# A nanobody against a flagellar FlbD family protein

How does a binder grip a site that is part helix and part strand? Helices present mostly side chains, here a mix of greasy and charged ones, while a strand edge also offers backbone hydrogen bonds. One small domain has to suit both. Our target is a flagellar FlbD family protein from Exiguobacterium, possibly just one domain of it.

The target sequence: MITLTTLRETPLVLNAILIEAVRSTPDTTIQLVGGQTYVVKETLEEVKDATIDFYRQVGLTGLNSARRLEDGRRKEEE

The starting nanobody: QVQLVESGGGLVQAGGSLRLSCAASGRLDNLLFMGWFRQAPGKEREFVAVVIIPIGRIDYAHSVKGRFTISRDNAKNTVYLQMNSLKPEDTAVYYCAVQLDDEAGELIMYWGQGTQVTVSS

This is the structural model for those sequences.
């Protein structure tokens, strides 16, 4: 989950996996899978940074609620 | 530009299994995830399973957890969905999706054409 700020200065919590598009024209608009759209105060770059930070999170909950993929089914074998 | 090619859909009896494949090609720099969504008639497209590329984390929709397994072939940018213990409620068009940070600086998803999965009783 990432937390953003609507233009009305209310918190907006989104599942980053559901972000279909983020555009800046001129406000930052987030389109979700399913068709919902939101306008937020964060810049395009801030939304991208929050998304990337969320995806890189292994810390407090990563060991309990997420499983690390080792990349590939096999190495060295073909 | 990104191209996604799905395969493996079809008709199967309840309790059966199918394996979906999705091969991604094109400009895949800064890929954030690869995954599967589905859309049943008259319903919104919903999340099914994802591999989050930066750290390899896997996540599932609650409705498929324990029955579906997502996996990835790193060498080929290919993702698979093994679907076991299929139910009629799993009937949908299954879409491969990738999320990436494109060269224009936008965060965007690309979608495959979809493959139909039909589960009969």
């Amino acid at each position: 989950m990432i937390t953003l700020t609507t233009l009305r200065e209310t918190p907006l919590v989104l599942n980053a996996i559901l972000i279909e598009a983020v555009r800046s024209t001129p406000d930052t608009t987030i389109q979700l899978v399913g068709g919902q759209t939101y306008v937020v105060k964060e810049t395009l770059e801030e939304v991208k940074d929050a998304t990337i930070d969320f995806y890189r999170q292994v810390g407090l909950t990563g060991l309990n609620s997420a499983r690390r993929l080792e990349d590939g089914r096999r190495k060295e074998e073909e | 530009q990104v191209q996604l090619v799905e395969s493996g859909g079809g008709l199967v009896q309840a309790g059966g299994s199918l394996r979906l494949s999705c091969a991604a090609s094109g400009r895949l720099d800064n890929l954030l995830f690869m995954g599967w969504f589905r859309q049943a008639p008259g319903k919104e497209r919903e999340f099914v399973a994802v591999v989050i590329i930066p750290i390899g984390r896997i996540d599932y929709a609650h409705s498929v957890k324990g029955r579906f397994t997502i996996s990835r072939d790193n060498a080929k940018n290919t993702v698979y969905l093994q679907m076991n213990s299929l139910k009629p409620e799993d009937t949908a068009v299954y879409y491969c999706a990738v999320q990436l940070d494109d060269e224009a600086g936008e965060l965007i998803m690309y979608w495959g054409q979809g493959t139909q999965v039909t589960v009969s009783s």

All structures and outcomes here are computed from models of the interface, with nothing measured. Numbering runs sequentially along each chain, without an antibody scheme. We compare each candidate with the reference, the best design so far.

## CDR1, CDR2 and the target helix

We begin with L32M, V50W and I55Y together. Binder Leu32 rests on target Tyr55, Val50 grazes target Ile17, and Ile55 lies against target Arg56. Predicted affinity hardly moves, so we keep the starting design. All three new side chains touch more of the target, but the pose shifts and binder Gln99 loses its backbone hydrogen bonds to it. Gains and losses may cancel.

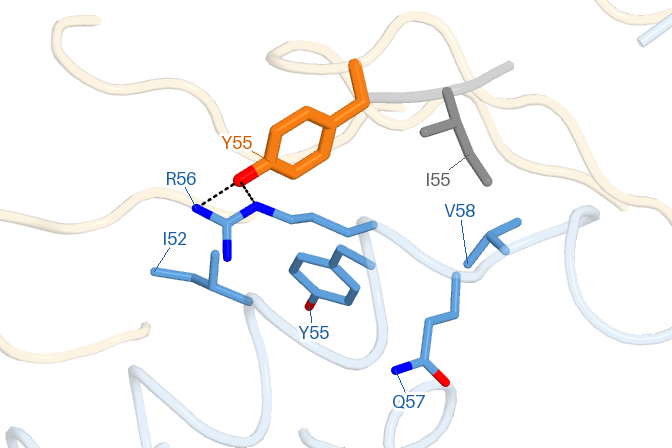
I55Y near target Ile52, Tyr55 and Arg56, with the old side chain gray, the new one orange and target residues blue. These views use one predicted model apiece and draw its polar contacts as dashes; the discussion ignores those that don't recur across predictions.

Next come P54E, I55T and I58T in CDR2, where only Ile55 has a steady contact, with target Arg56. Predicted affinity increases, and this becomes the reference. Glu54 forms a salt bridge with Arg56, Thr55 only brushes the helix, and Thr58 makes no lasting contact. The charge pair is a plausible cause, though we cannot separate the three mutations.

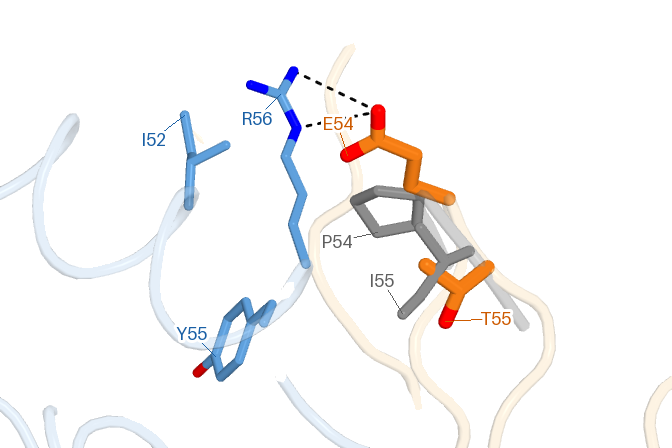
I55T and P54E beside target Tyr55 and Arg56, with the old binder laid onto the new pose.

Binder Ile52 sits against target Tyr55, and we try I52F. The model gives an increase in affinity, so we carry it forward. The ring keeps Tyr55 and also reaches target Ile17 and Val58, probably covering this hydrophobic patch better. Binder Arg57 now engages the target's Arg56 backbone and Leu60.

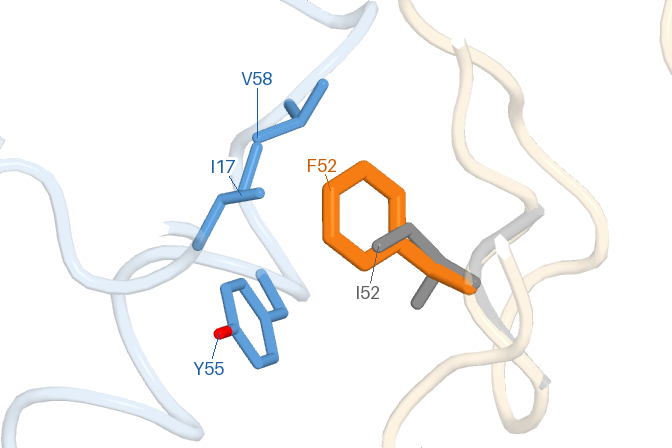
I52F among target Ile17, Tyr55 and Val58.

## CDR3 beside the strand

I108R changes a binder residue that only skims target Glu20, Ala21 and Arg23. Predicted affinity stays level, and the reference stands. Arginine skims the strand too, forming no salt bridge with Glu20, so its charge apparently goes unused.

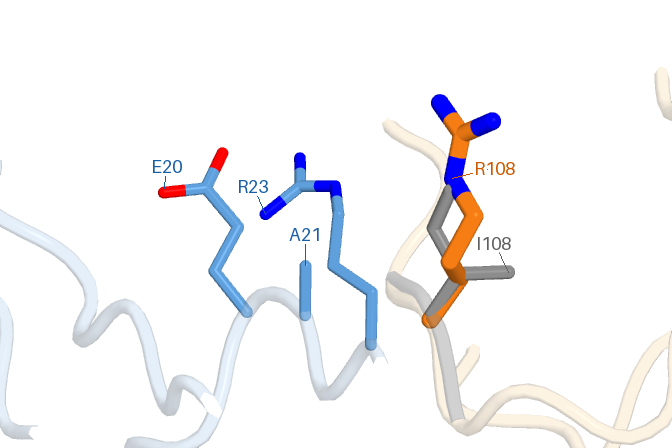
I108R near target Glu20, Ala21 and Arg23.

## Around target Tyr55

Now take L32Y, where the binder's leucine lies on target Ile52 and Tyr55. Here predicted affinity increases, giving us a new reference. Tyrosine has the same partners, so the contacts alone do not explain the gain. A flat ring may simply fit this helix face more closely.

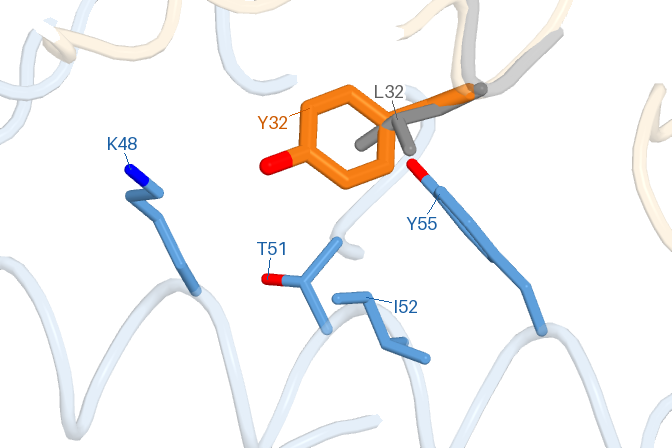
L32Y beside target Lys48, Thr51, Ile52 and Tyr55.

With F52L, we replace the binder ring that spans target Ile17, Tyr55 and Val58. There is no real change in predicted affinity, and Phe52 stays. Leucine lets go of Ile17 but holds the other two. Reaching Val58, which the original isoleucine did not, may matter more than being aromatic.

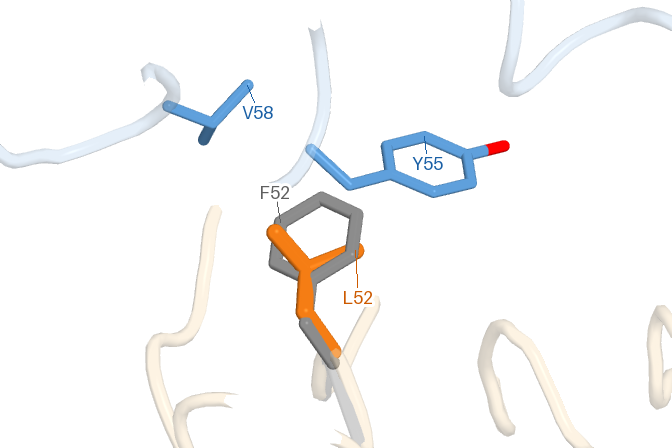
F52L against target Tyr55 and Val58, with the old binder laid onto the new pose.

The next candidate combines Y32M, F33W and D59E. Binder Tyr32 covers target Ile52 and Tyr55, Phe33 touches target Ile17 and Tyr55, and Asp59 meets target Val58. Predicted affinity decreases sharply. Met32 and Glu59 keep the old partners, while Trp33 hydrogen-bonds to Tyr55 but leaves Ile17. Binder Gln99 also loses its bonds to the target backbone. The larger ring may disturb its neighbours, but no single mutation can be blamed.

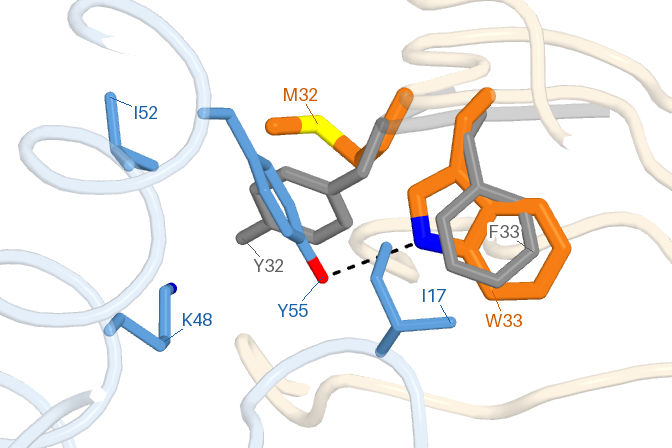
Y32M and F33W with target Ile17, Ile52 and Tyr55.

Y32W alone enlarges the binder ring on target Ile52 and Tyr55. The result is a decrease in predicted affinity. Tryptophan adds target Lys48 and Thr51, yet CDR3 loses contacts with target Ile19 and Ser24. Perhaps the extra bulk nudges that loop away.

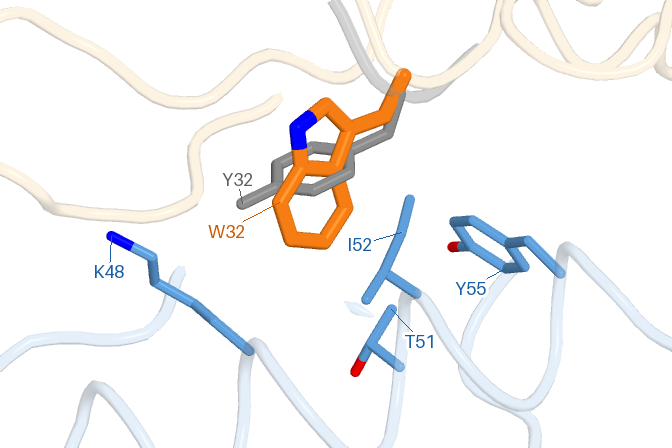
Y32W beside target Lys48, Thr51, Ile52 and Tyr55.

## The strand edge and its neighbours

Consider F33L, I108L and M109N. Binder Phe33 touches target Ile17 and Tyr55, and Ile108 rests on target Ala21. Met109 pairs its backbone with target Glu20 and leans on target Val33. Predicted affinity decreases steeply. The model cannot place this candidate reliably, so we have no new contacts to read. Shrinking a ring while making a greasy side chain polar could undermine two areas at once.

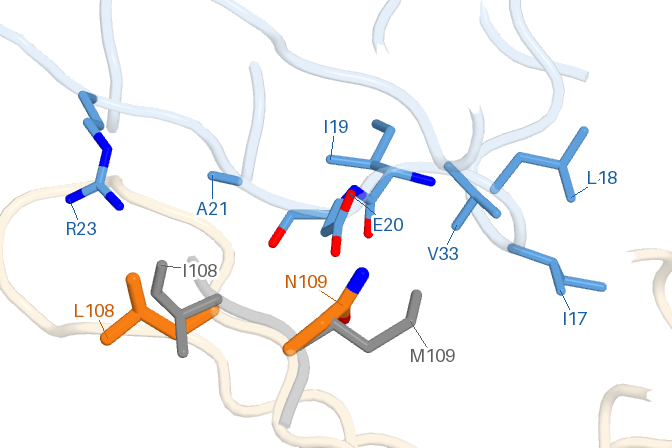
M109N and I108L near target Glu20, Ala21 and Val33, with the variant laid onto the earlier design's pose.

Y32M, T55S and Q99I arrive together. Binder Tyr32 lies on the helix and Thr55 brushes it, while Gln99 hydrogen-bonds to target Tyr55 and the backbone of target Ala16 and Ile19. We see a large decrease in predicted affinity. Met32 keeps its partners and Ser55 meets target Gly59. Ile99 nestles against Ile19 and Tyr55, but its side chain cannot hydrogen-bond. Stranding those polar groups is a likely cost, although the other mutations may contribute.

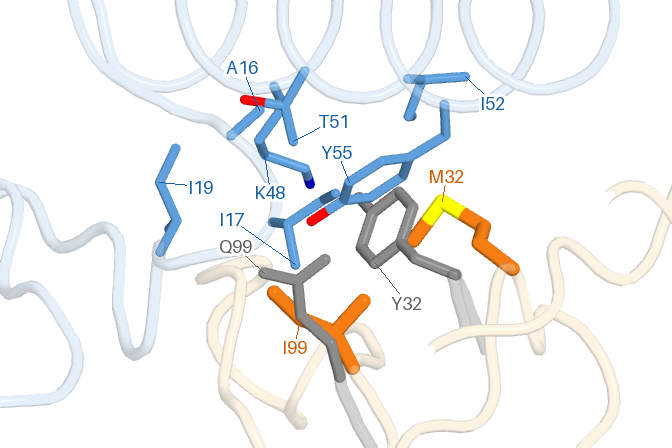
Q99I and Y32M with target Ala16, Ile19, Ile52 and Tyr55.

Q99R changes only that glutamine, the binder's link to target Ala16, Ile19 and Tyr55. Computed affinity decreases. Arginine still bonds to Ile19 and Tyr55 but misses Ala16, and binder Leu107 and Met109 shed some packing. Glutamine's shorter, neutral amide, which both donates and accepts hydrogen bonds, seems the better fit.

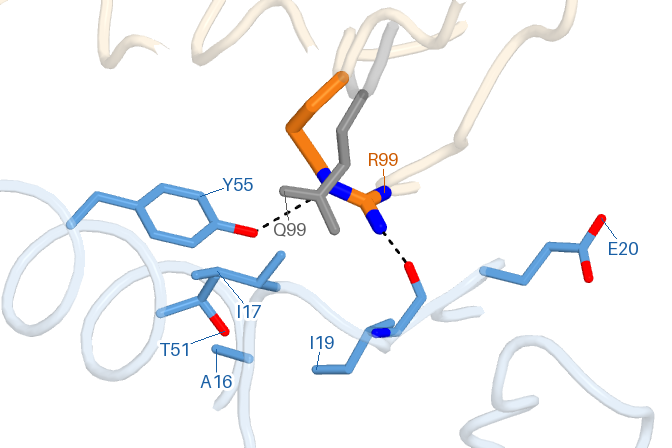
Q99R among target Ala16, Ile19 and Tyr55.

I108W puts a large ring where the binder's isoleucine touches target Ala21. Predicted affinity is essentially unchanged, and we keep isoleucine. Tryptophan extends to target Arg23, while binder Leu107 slips off target Ile19, with no apparent net benefit.

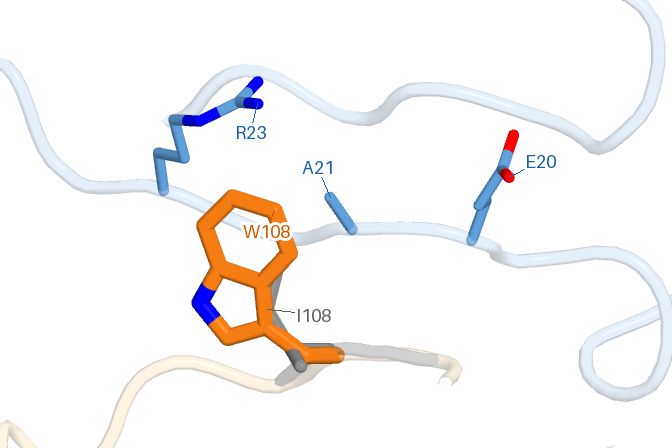
I108W over target Ala21 and Arg23.

With I108L, only the branching changes at that same contact with target Ala21. The prediction shows about the same affinity, so the reference holds. Leucine also rests on Ala21. Such tolerance suggests a largely exposed position.

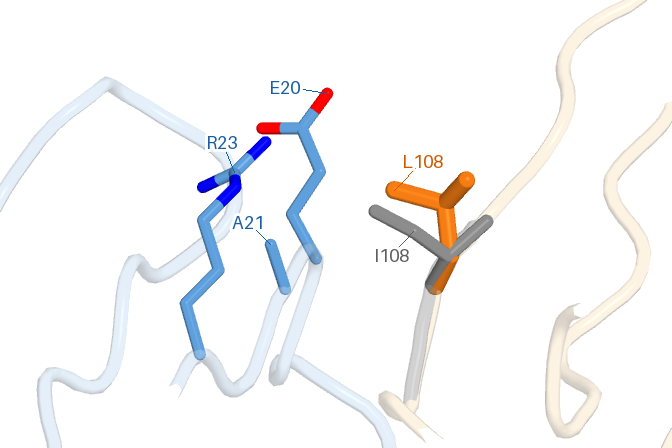
I108L near target Glu20, Ala21 and Arg23.

## The end of the helix and the loop beyond

Now we test F33S, R57Q and I108Q. Binder Phe33 touches target Ile17 and Tyr55, and Ile108 touches target Ala21. Arg57 bonds to the backbone of target Arg56 and Val58 and lies against target Leu60. Affinity, as modelled, decreases greatly. Gln57 settles on Val58 and Gly59, and Gln108 bonds to target Arg23, but Ser33 scarcely reaches Tyr55. The missing ring is a suspect, though it is not tested alone.

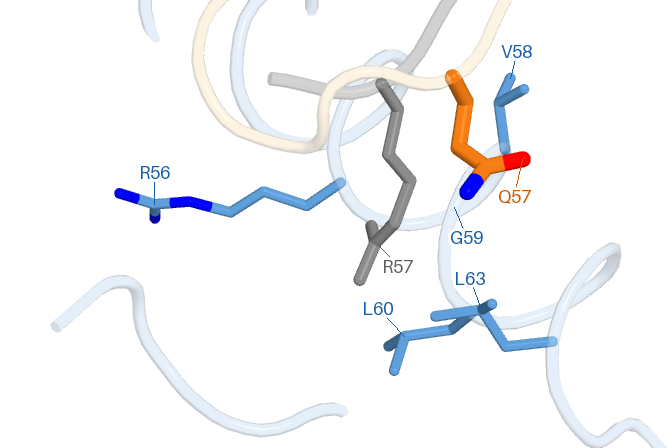
R57Q beside target Arg56, Val58, Gly59 and Leu60.

R57N alone shortens the binder side chain that reaches Leu60 and the nearby target backbone. Predicted affinity holds steady, and Arg57 remains. Asparagine merely grazes target Val58 and Gly59, so arginine's contacts seem to be worth little. That points toward position 33 in the previous candidate.

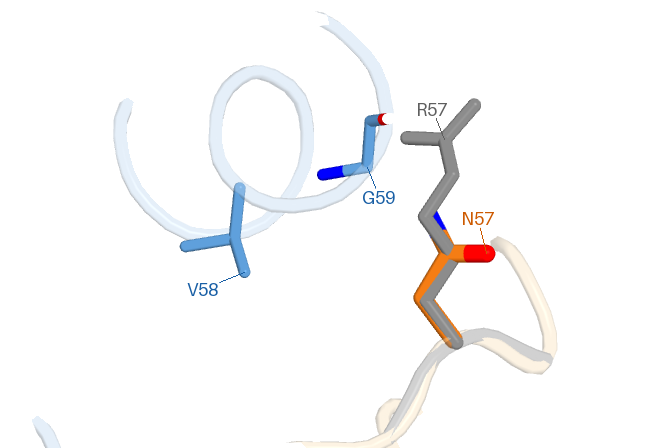
R57N near target Val58 and Gly59, with the old binder laid onto the new pose.

F52W enlarges the binder ring on target Ile17, Tyr55 and Val58. A sharp decrease in predicted affinity follows. Tryptophan gains target Phe54 but loses Val58, and binder Phe33 comes off Tyr55. It is probably too bulky for a space that suits phenylalanine or leucine.

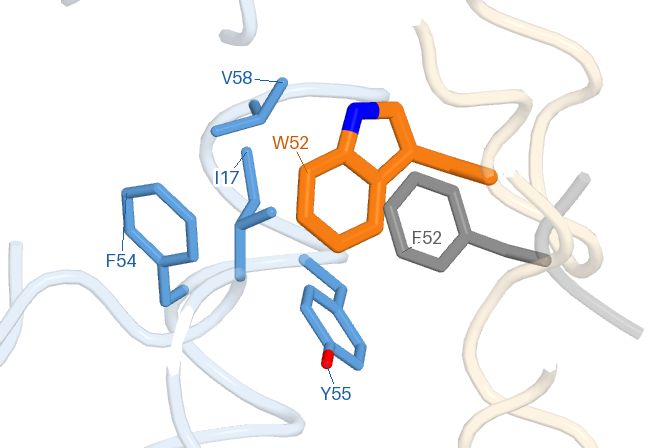
F52W among target Ile17, Phe54, Tyr55 and Val58.

## Between strand and helix

This candidate carries Y32L, T55S and L107Y. Binder Tyr32 and Thr55 face the helix, while Leu107 touches target Ile19, Val22 and Lys48 and pairs with Val22's backbone. Predicted affinity decreases by a wide margin. Tyr107 keeps those contacts and adds hydrogen bonds to target Thr51 and Tyr55. However, Leu32 loses target Ile52, Ser55 moves to target Gly59, and binder Glu54 stops packing against target Arg56. Undoing the helpful L32Y probably contributes, and crowding at 107 may as well.

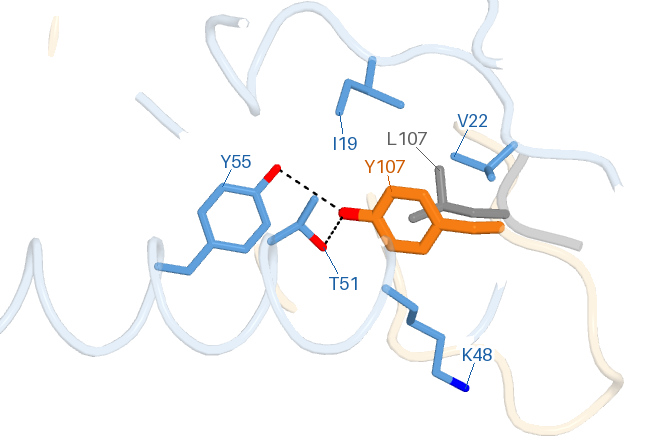
L107Y among target Ile19, Val22, Lys48, Thr51 and Tyr55.

## What the predictions favor

The best design overall carries L32Y, I52F, P54E, I55T and I58T. Its predicted affinity is far above that of the start, and its interface is modelled with confidence.

Its sequence: QVQLVESGGGLVQAGGSLRLSCAASGRLDNLYFMGWFRQAPGKEREFVAVVFIETGRTDYAHSVKGRFTISRDNAKNTVYLQMNSLKPEDTAVYYCAVQLDDEAGELIMYWGQGTQVTVSS

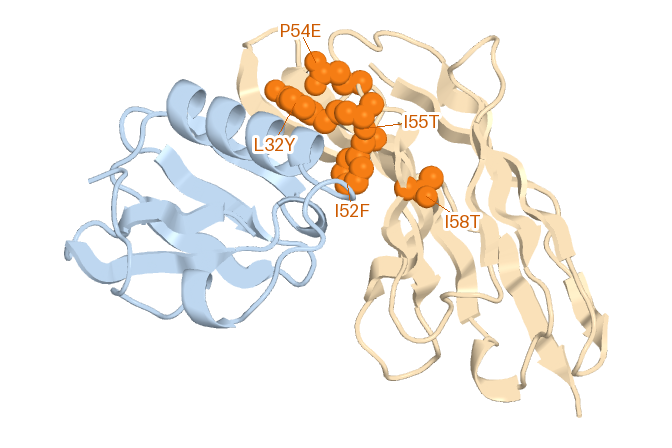
The final complex, with the target pale blue, the binder pale orange and side chains that differ from the start as orange spheres.

The predictions favor snug hydrophobic cover around target Tyr55. On the binder, that means tyrosine at 32, phenylalanine or leucine at 52, and probably phenylalanine at 33. They also favor glutamine at 99, linking that tyrosine to the target backbone.

Along the strand, the preferred model pairs the backbones of binder Leu107 and Met109 with target Val22 and Glu20, while framework residues cover target Ile17, Leu18 and Val33. Binder Glu54 and Asp101 offer negative charges to target Arg56 and Lys48. No single mutation tests these features, so their individual worth is less certain.

Binder positions 57 and 108 look tolerant. The changes to avoid are tryptophan at 32 or 52, arginine at 99 and, more tentatively, a nonpolar residue at 99 or a small one at 33. At this site, a side chain that touches more of the target does not necessarily raise predicted affinity, especially when its neighbours lose their grip.